# Side chains at a minibinder's interface with a phage protein

The target is a PhiE125 gp8 family phage protein from Alphaproteobacteria.

Target sequence: MSGIVTLVPPQDRAVTLEEARQQLRLDAHDEDMLLAVHLDAAQAELERLADLRLCPQALAMVLDAWPDEITVPVRPVTIAAITYTATGGATVTLPEAAYVARARHGFVRIRPAAGTSWPTLAPDGQITITLSAGFAEGHPDLAIARAAILVKTASLFENREGAGCLAFDTLVNQLAARWV

Starting binder, the first template: MDYKEMSKEELKEYFKKNQGDYPPEALNELLKKALAGDSMEETFKLLSEAFPGAKPNEEAFKKALG

The predicted pose of the binder on its target:
């Protein structure tokens, strides 16, 4: 988690306020602010528990040294670029042919291309992995996530003291990264 | 729609018109083209124009890409 910053935030929630109103059978808009708070909390909790970013957004993962293998700790993601501080201080874009990215258990792992090593990083230099994140519309995991958010929102709205919600926990377990 | 065939200007206009539900691969292609060969300042300007409502985080850009 540390070292991830949001470059371009998501435009929309995974679940709309209207959908949440329908789940709770609310006809009026007078509780929309409270409902939005619970909806945002439910989405944030789901994303934290399952290491997800549900909605399209741009991220940067910043490192201060090359590991043998880079693991991106959020999902789903696609790499747009890897840049680093070369010796001499210039920022260099690593060509796509220089690395191999593979999703394993839902997390993207990045290694140097076969038979190569990472380039030399300047002293006190940084590495930046620029990512697109989020599910495409219609992805089945997004459907599960939306169901979990709706159930959790309803639970939070009706029981403001945060009692457990078995239905939410069950759906989150379906989304969690799985050991093969 | 083949986002790889679109220029960064065409992608910018696509995102301006389609605020909301856009696929992640379209965003990935915009990011690839915005980062290729341009300065961080030019990249930030392009993305700010593409996403006028939910503006890119300038401080995050400077930290990560400056």
């Amino acid at each position: 988690m540390s070292g991830i910053v949001t470059l371009v935030p998501p435009q929309d929630r995974a679940v709309t306020l209207e959908e949440a109103r329908q789940q709770l059978r609310l006809d009026a808009h007078d509780e929309d602010m409270l409902l939005a708070v619970h909806l945002d909390a439910a989405q944030a909790e789901l994303e934290r528990l399952a290491d997800l970013r549900l909605c399209p957004q741009a991220l940067a993962m910043v490192l201060d040294a090359w590991p043998d293998e880079i693991t991106v700790p959020v999902r789903p993601v696609t790499i747009a670029a890897i840049t680093y501080t070369a010796t001499g201080g210039a920022t260099v874009t690593l060509p796509e042919a220089a690395y191999v990215a593979r999703a394993r258990h839902g997390f993207v792992r990045i290694r140097p291309a076969a038979g190569t090593s990472w380039p030399t990083l300047a002293p006190d230099g940084q590495i930046t992995i620029t990512l697109s994140a989020g599910f495409a519309e219609g992805h089945p995991d997004l459907a599960i996530a939306r169901a979990a958010i709706l159930v959790k929102t309803a639970s939070l709205f009706e029981n403001r003291e945060g009692a457990g919600c078995l239905a939410f926990d069950t759906l989150v377990n379906q989304l969690a990264a799985r050991w093969v | 729609m083949d986002y790889k065939e679109m220029s960064k200007e065409e992608l910018k206009e696509y995102f301006k018109k389609n605020q909301g539900d856009y696929p992640p691969e379209a965003l990935n292609e915009l990011l690839k083209k915005a980062l290729a060969g341009d300065s961080m300042e030019e990249t930030f300007k392009l993305l700010s124009e593409a996403f006028p409502g939910a503006k890119p985080n300038e401080e995050a850009f400077k930290k990560a890409l400056g």

All structures and binding outcomes here come from computed predictions, not measurements.

## The binder's loops and fourth helix

Q: The binder's loop residue Gly20 grazes the target's Gln11 and Asp12. What does G20Q do?

A: The replacement is predicted to be neutral, and the template stays. Gln20 only brushes Asp12, probably too little contact to matter, although neighbouring binder residues gain hydrogen bonds.

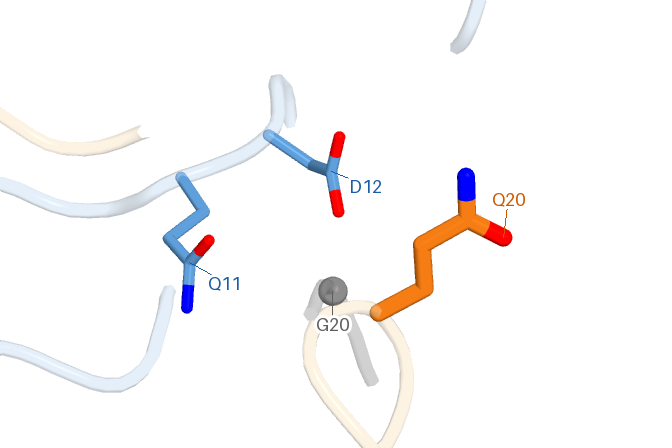
G20Q near the target's Gln11 and Asp12, with the old side chain gray, the new one orange and target residues blue. Only one of the repeated predictions is pictured each time, with dashes for its possible hydrogen bonds; the text follows the consensus of the predictions, so the two can differ.

Q: Ala60, in the binder's fourth helix, rests against the target's Val5. How does A60L fare?

A: It is predicted to be harmless, but is not adopted. Leu60 keeps the Val5 contact. Gains elsewhere may offset losses, which include the backbone hydrogen bond between binder Asn57 and target Leu7.

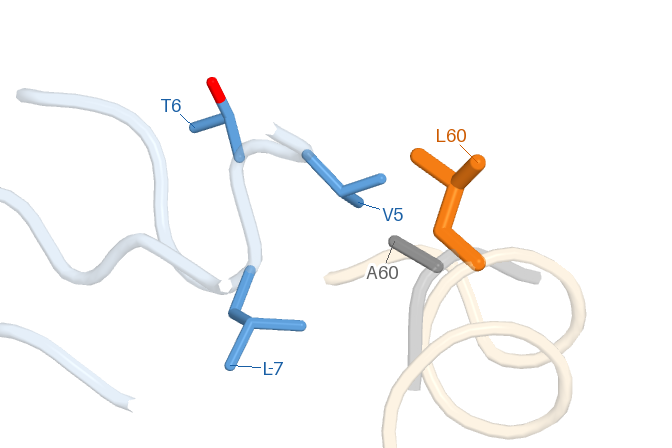
A60L beside the target's Val5, Thr6 and Leu7.

Q: Next along the helix, Phe61 lies against the target's Leu7. What comes of F61V?

A: The prediction is neutral, leaving the template unchanged. Valine still reaches Leu7, suggesting that this hydrophobic contact needs no aromatic ring.

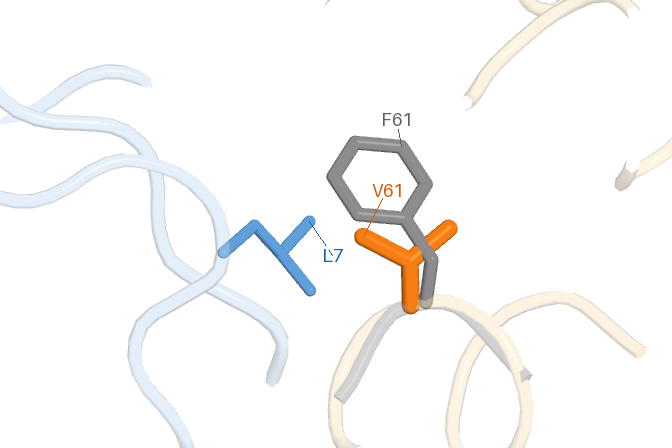
F61V beside the target's Leu7.

Q: Leu65, in the same helix, lightly touches the target's Leu7, Thr83, Thr128 and Thr130. What about L65V?

A: This replacement is predicted to be deleterious and is dropped. Val65 settles against Leu7, but its shorter, beta-branched side chain may span the target's strands less well and suit the helix less.

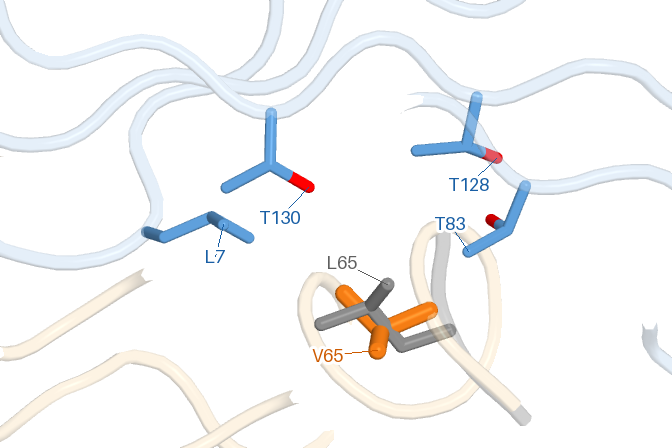
L65V among the target's Leu7, Thr83, Thr128 and Thr130.

Q: The binder's loop residue Lys55 skims the target's Pro9. Does K55L make a difference?

A: It is predicted to be neutral, so lysine stays. Leu55 makes only glancing contact with the target's Leu7 and Val8, probably burying little hydrophobic surface.

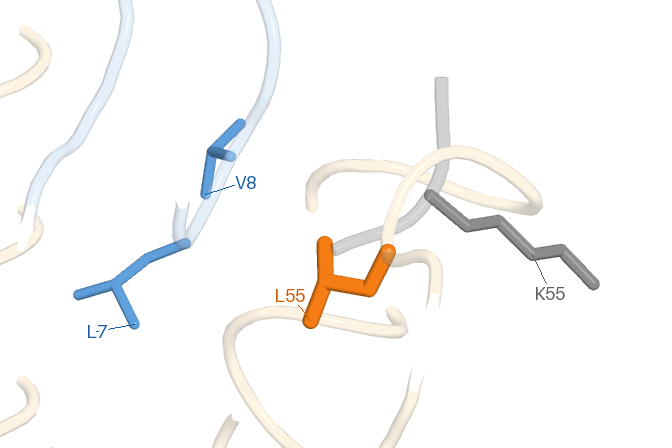
K55L near the target's Leu7 and Val8.

## The second and fourth helices

Q: Pro24, in the binder's second helix, sits against the target's loop at Phe135 and Ala136. What follows from P24S?

A: The change is predicted to be harmless, though it is not kept. Ser24 hydrogen-bonds to the backbone of target Gly134, which may compensate for the lost packing.

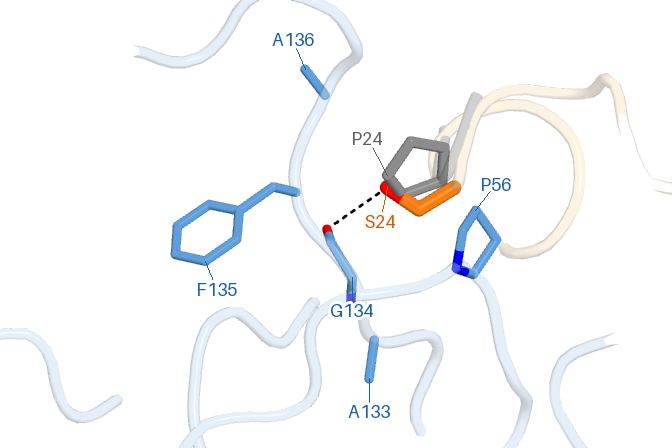
P24S beside the target's Gly134, Phe135 and Ala136.

Q: Ala64, in the binder's fourth helix, makes backbone hydrogen bonds to the target's Gln126 and Thr128. How does A64Q turn out?

A: It is predicted to be harmful, and alanine remains. Gln64 keeps both bonds and reaches target Val62, but binder Ala60 loses contact with target Val5. The larger side chain may nudge the helix out of place.

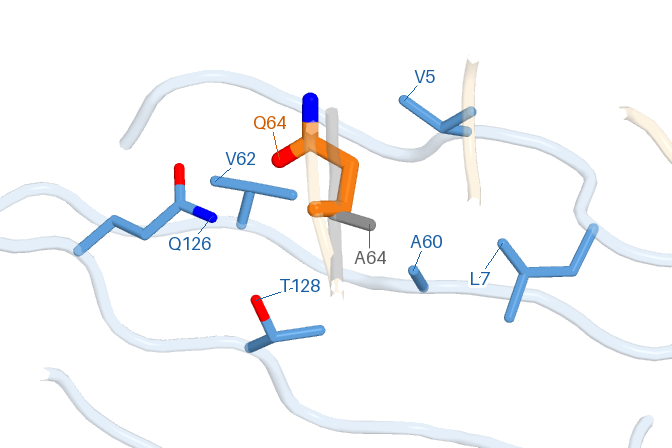
A64Q with the target's Val5, Val62, Gln126 and Thr128.

Q: Asn28, in the binder's second helix, hydrogen-bonds to the target's Ser132 and the backbone of Thr78 and Ile79, and also touches Ala80. What happens with N28H?

A: This replacement is predicted to be beneficial, and the candidate becomes the template. His28 hydrogen-bonds to Thr78 and makes a backbone hydrogen bond to Ser132. Elsewhere, binder Pro24 gains a backbone bond to target Ser132, while binder Leu35 and Leu65 meet target Ala81 and Thr128, respectively. Some packing is lost, but the ring may seat both helices better against the target's strands.

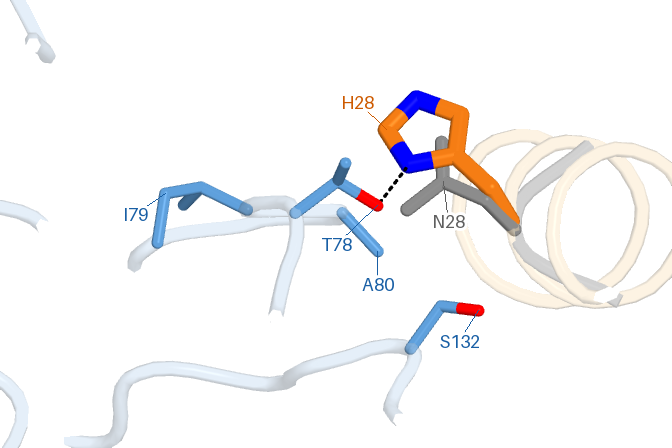
N28H with the target's Thr78, Ile79, Ala80 and Ser132.

Q: Binder Pro24 now lies along the target's Gly134, Phe135 and Ala136, besides bonding to Ser132. What does P24D do?

A: It is predicted to be strongly deleterious and is discarded. Asp24 retains only the Ala136 contact. A likely cause is the cost of placing a charge against a largely nonpolar patch while giving up proline's fit.

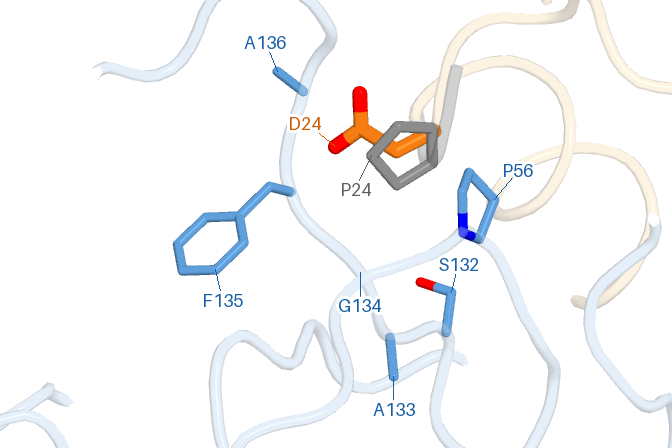
P24D beside the target's Ser132, Gly134, Phe135 and Ala136.

Q: In this template, binder Leu65 leans on the target's Thr128. How does L65T fare?

A: A harmful effect is predicted, so leucine stays. Thr65 loses that packing and merely grazes target Gln126. Threonine, like valine, is short and beta-branched, suggesting that leucine's reach or helix preference matters.

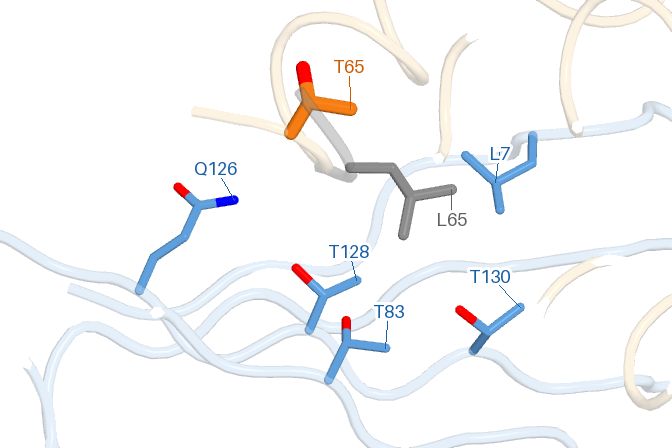
L65T near the target's Leu7, Gln126, Thr128 and Thr130.

Q: Binder Ala64 still has its backbone bonds to the target's Gln126 and Thr128. What about A64D?

A: The replacement is predicted to be very harmful and is rejected. Like glutamine, Asp64 keeps those bonds and touches target Val62, while binder Ala60 parts from target Val5. Crowding could explain both results, with a partly buried charge perhaps adding to the cost here.

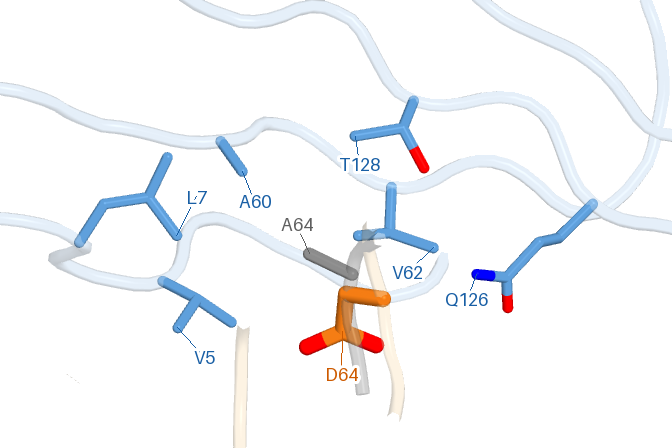
A64D with the target's Val5, Val62, Gln126 and Thr128.

Q: The methyl group of binder Ala60 meets the target's Val5. What is the effect of A60S?

A: It is predicted to be deleterious, and the template is unchanged. Ser60 only skims the target's Val5, Thr6 and Leu7. Since leucine is tolerated in the earlier template, nonpolar character probably matters more here than size.

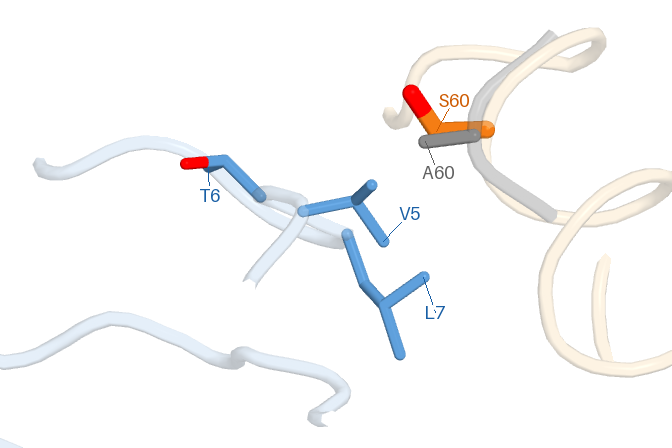
A60S beside the target's Val5, Thr6 and Leu7.

## The loops facing the target's N-terminal stretch

Q: The binder's loop residue Tyr22 rests on the target's Gln11 and Pro56. Does Y22F change anything?

A: It is predicted to be neutral and is not carried forward. Phe22 keeps both contacts, so the ring appears to do the work without the hydroxyl.

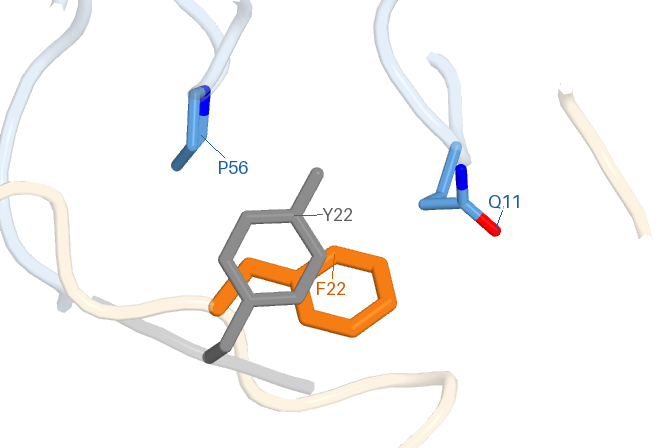
Y22F with the target's Gln11 and Pro56.

Q: Binder Lys55 still only brushes the target's Pro9. How does K55W turn out?

A: This one is predicted to be harmful and is set aside. Trp55 presses against target Leu7 and Val8, but binder Ala54 and Pro56 lose their packing with target Gln11 and Val8, respectively. The bulky ring may disturb the loop more than leucine does.

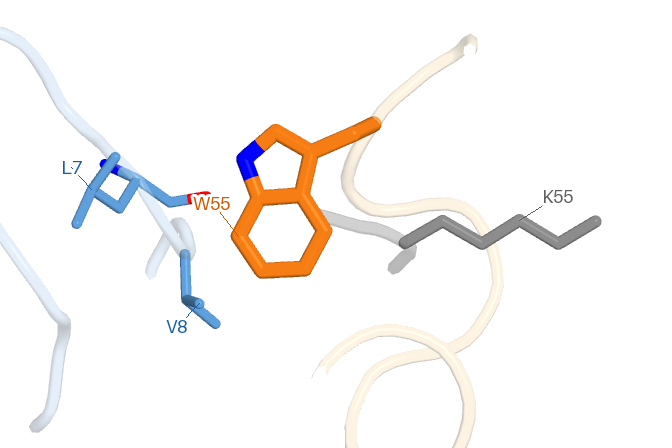
K55W near the target's Leu7 and Val8, with the old binder laid onto the new pose.

## The first and second helices

Q: Leu35, in the binder's second helix, contacts the target's Ala81 and Thr130 and makes a backbone hydrogen bond to Thr93. What comes of L35K?

A: The change is predicted to be deleterious, so leucine is retained. Of those partners, Lys35 keeps only Ala81. A flexible, charged chain probably covers this strand surface less well than a branched hydrophobic one.

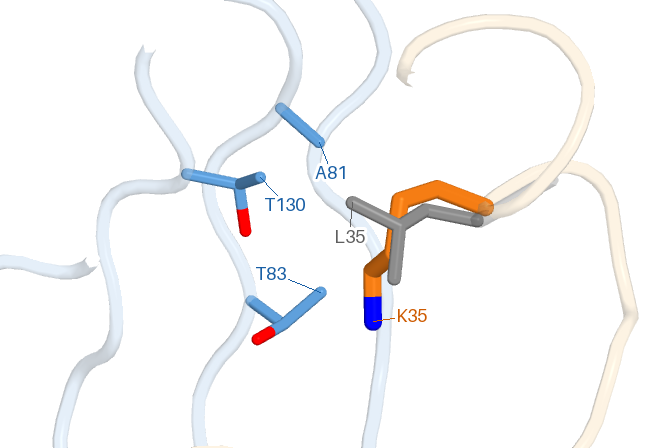
L35K beside the target's Ala81, Thr83 and Thr130.

Q: One turn away, binder Lys32 forms a salt bridge with the target's Glu96. What does K32Y do?

A: A neutral effect is predicted, and the template stands. Tyr32 lies against Glu96, so packing may substitute for the charge pair.

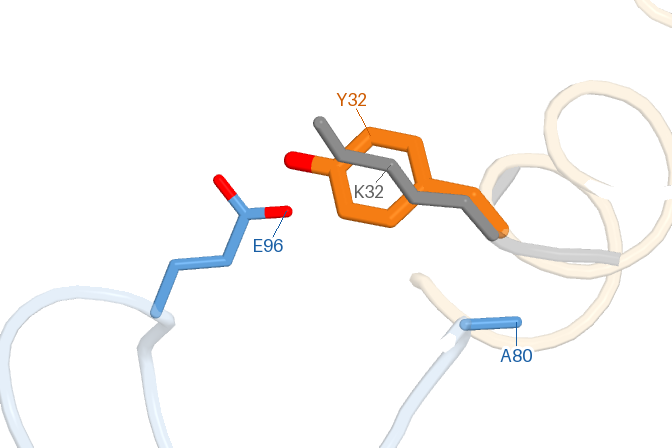
K32Y with the target's Ala80 and Glu96.

Q: Phe15, in the binder's first helix, has no lasting contact with the target. What happens with F15L?

A: The replacement is predicted to be helpful, and this candidate becomes the template. Leu15 also stays clear of the target, so direct contacts cannot explain the gain. Binder Tyr22 gains a hydrogen bond to the backbone of target Pro56, and binder Pro24 packs against that same proline. Binder His28 meets target Ala80 and loses its bond to Thr78. Repacking within the binder may be responsible.

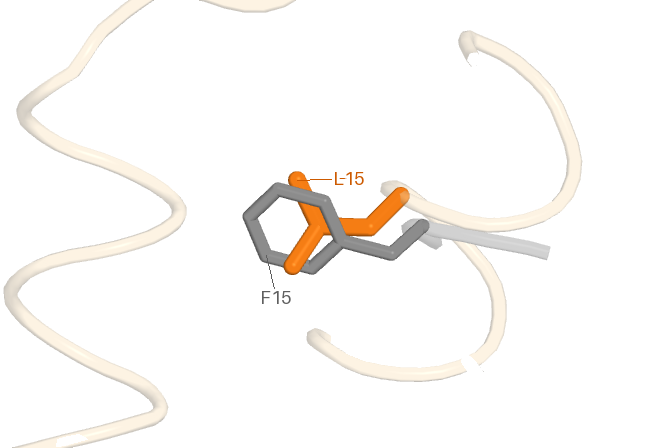
F15L, with no target residue close enough to be drawn.

## The whole interface

The best design carries N28H and F15L. It is predicted to bind far better than the starting binder, and its interface is modelled with confidence.

Final sequence: MDYKEMSKEELKEYLKKNQGDYPPEALHELLKKALAGDSMEETFKLLSEAFPGAKPNEEAFKKALG

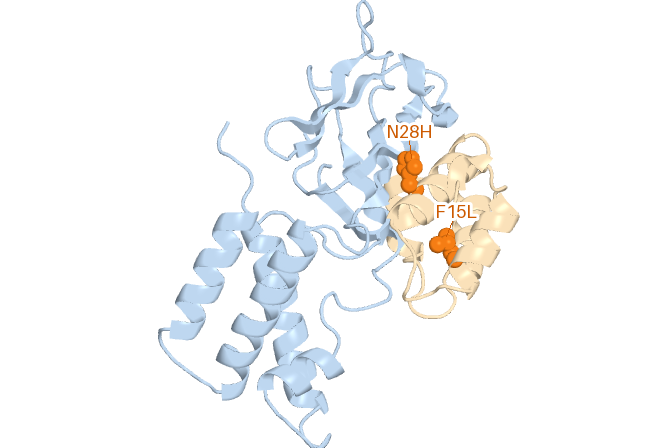
The final complex, with the target pale blue, the binder pale orange and the binder's Leu15 and His28 as orange spheres.

The predictions favor a binder whose second helix covers the target's strands around Ala80, Thr130 and Ser132. On that helix they favor histidine at 28, whose bond to target Thr78 appears dispensable, and hydrophobic leucine at 35, alongside the untested Leu27 and Leu31. Binder position 24 accepts proline or serine, and 32 accepts lysine or tyrosine. Away from the interface, leucine is preferred to phenylalanine at 15.

On the binder's fourth helix, the predictions favor nonpolar side chains at 60 and 61 against target Val5 and Leu7, a small alanine at 64 and leucine at 65. In the binder's loops, either tyrosine or phenylalanine serves at 22. The predictions argue against aspartate at 24, lysine at 35, tryptophan at 55, serine at 60, larger polar or charged residues at 64, and short beta-branched ones at 65.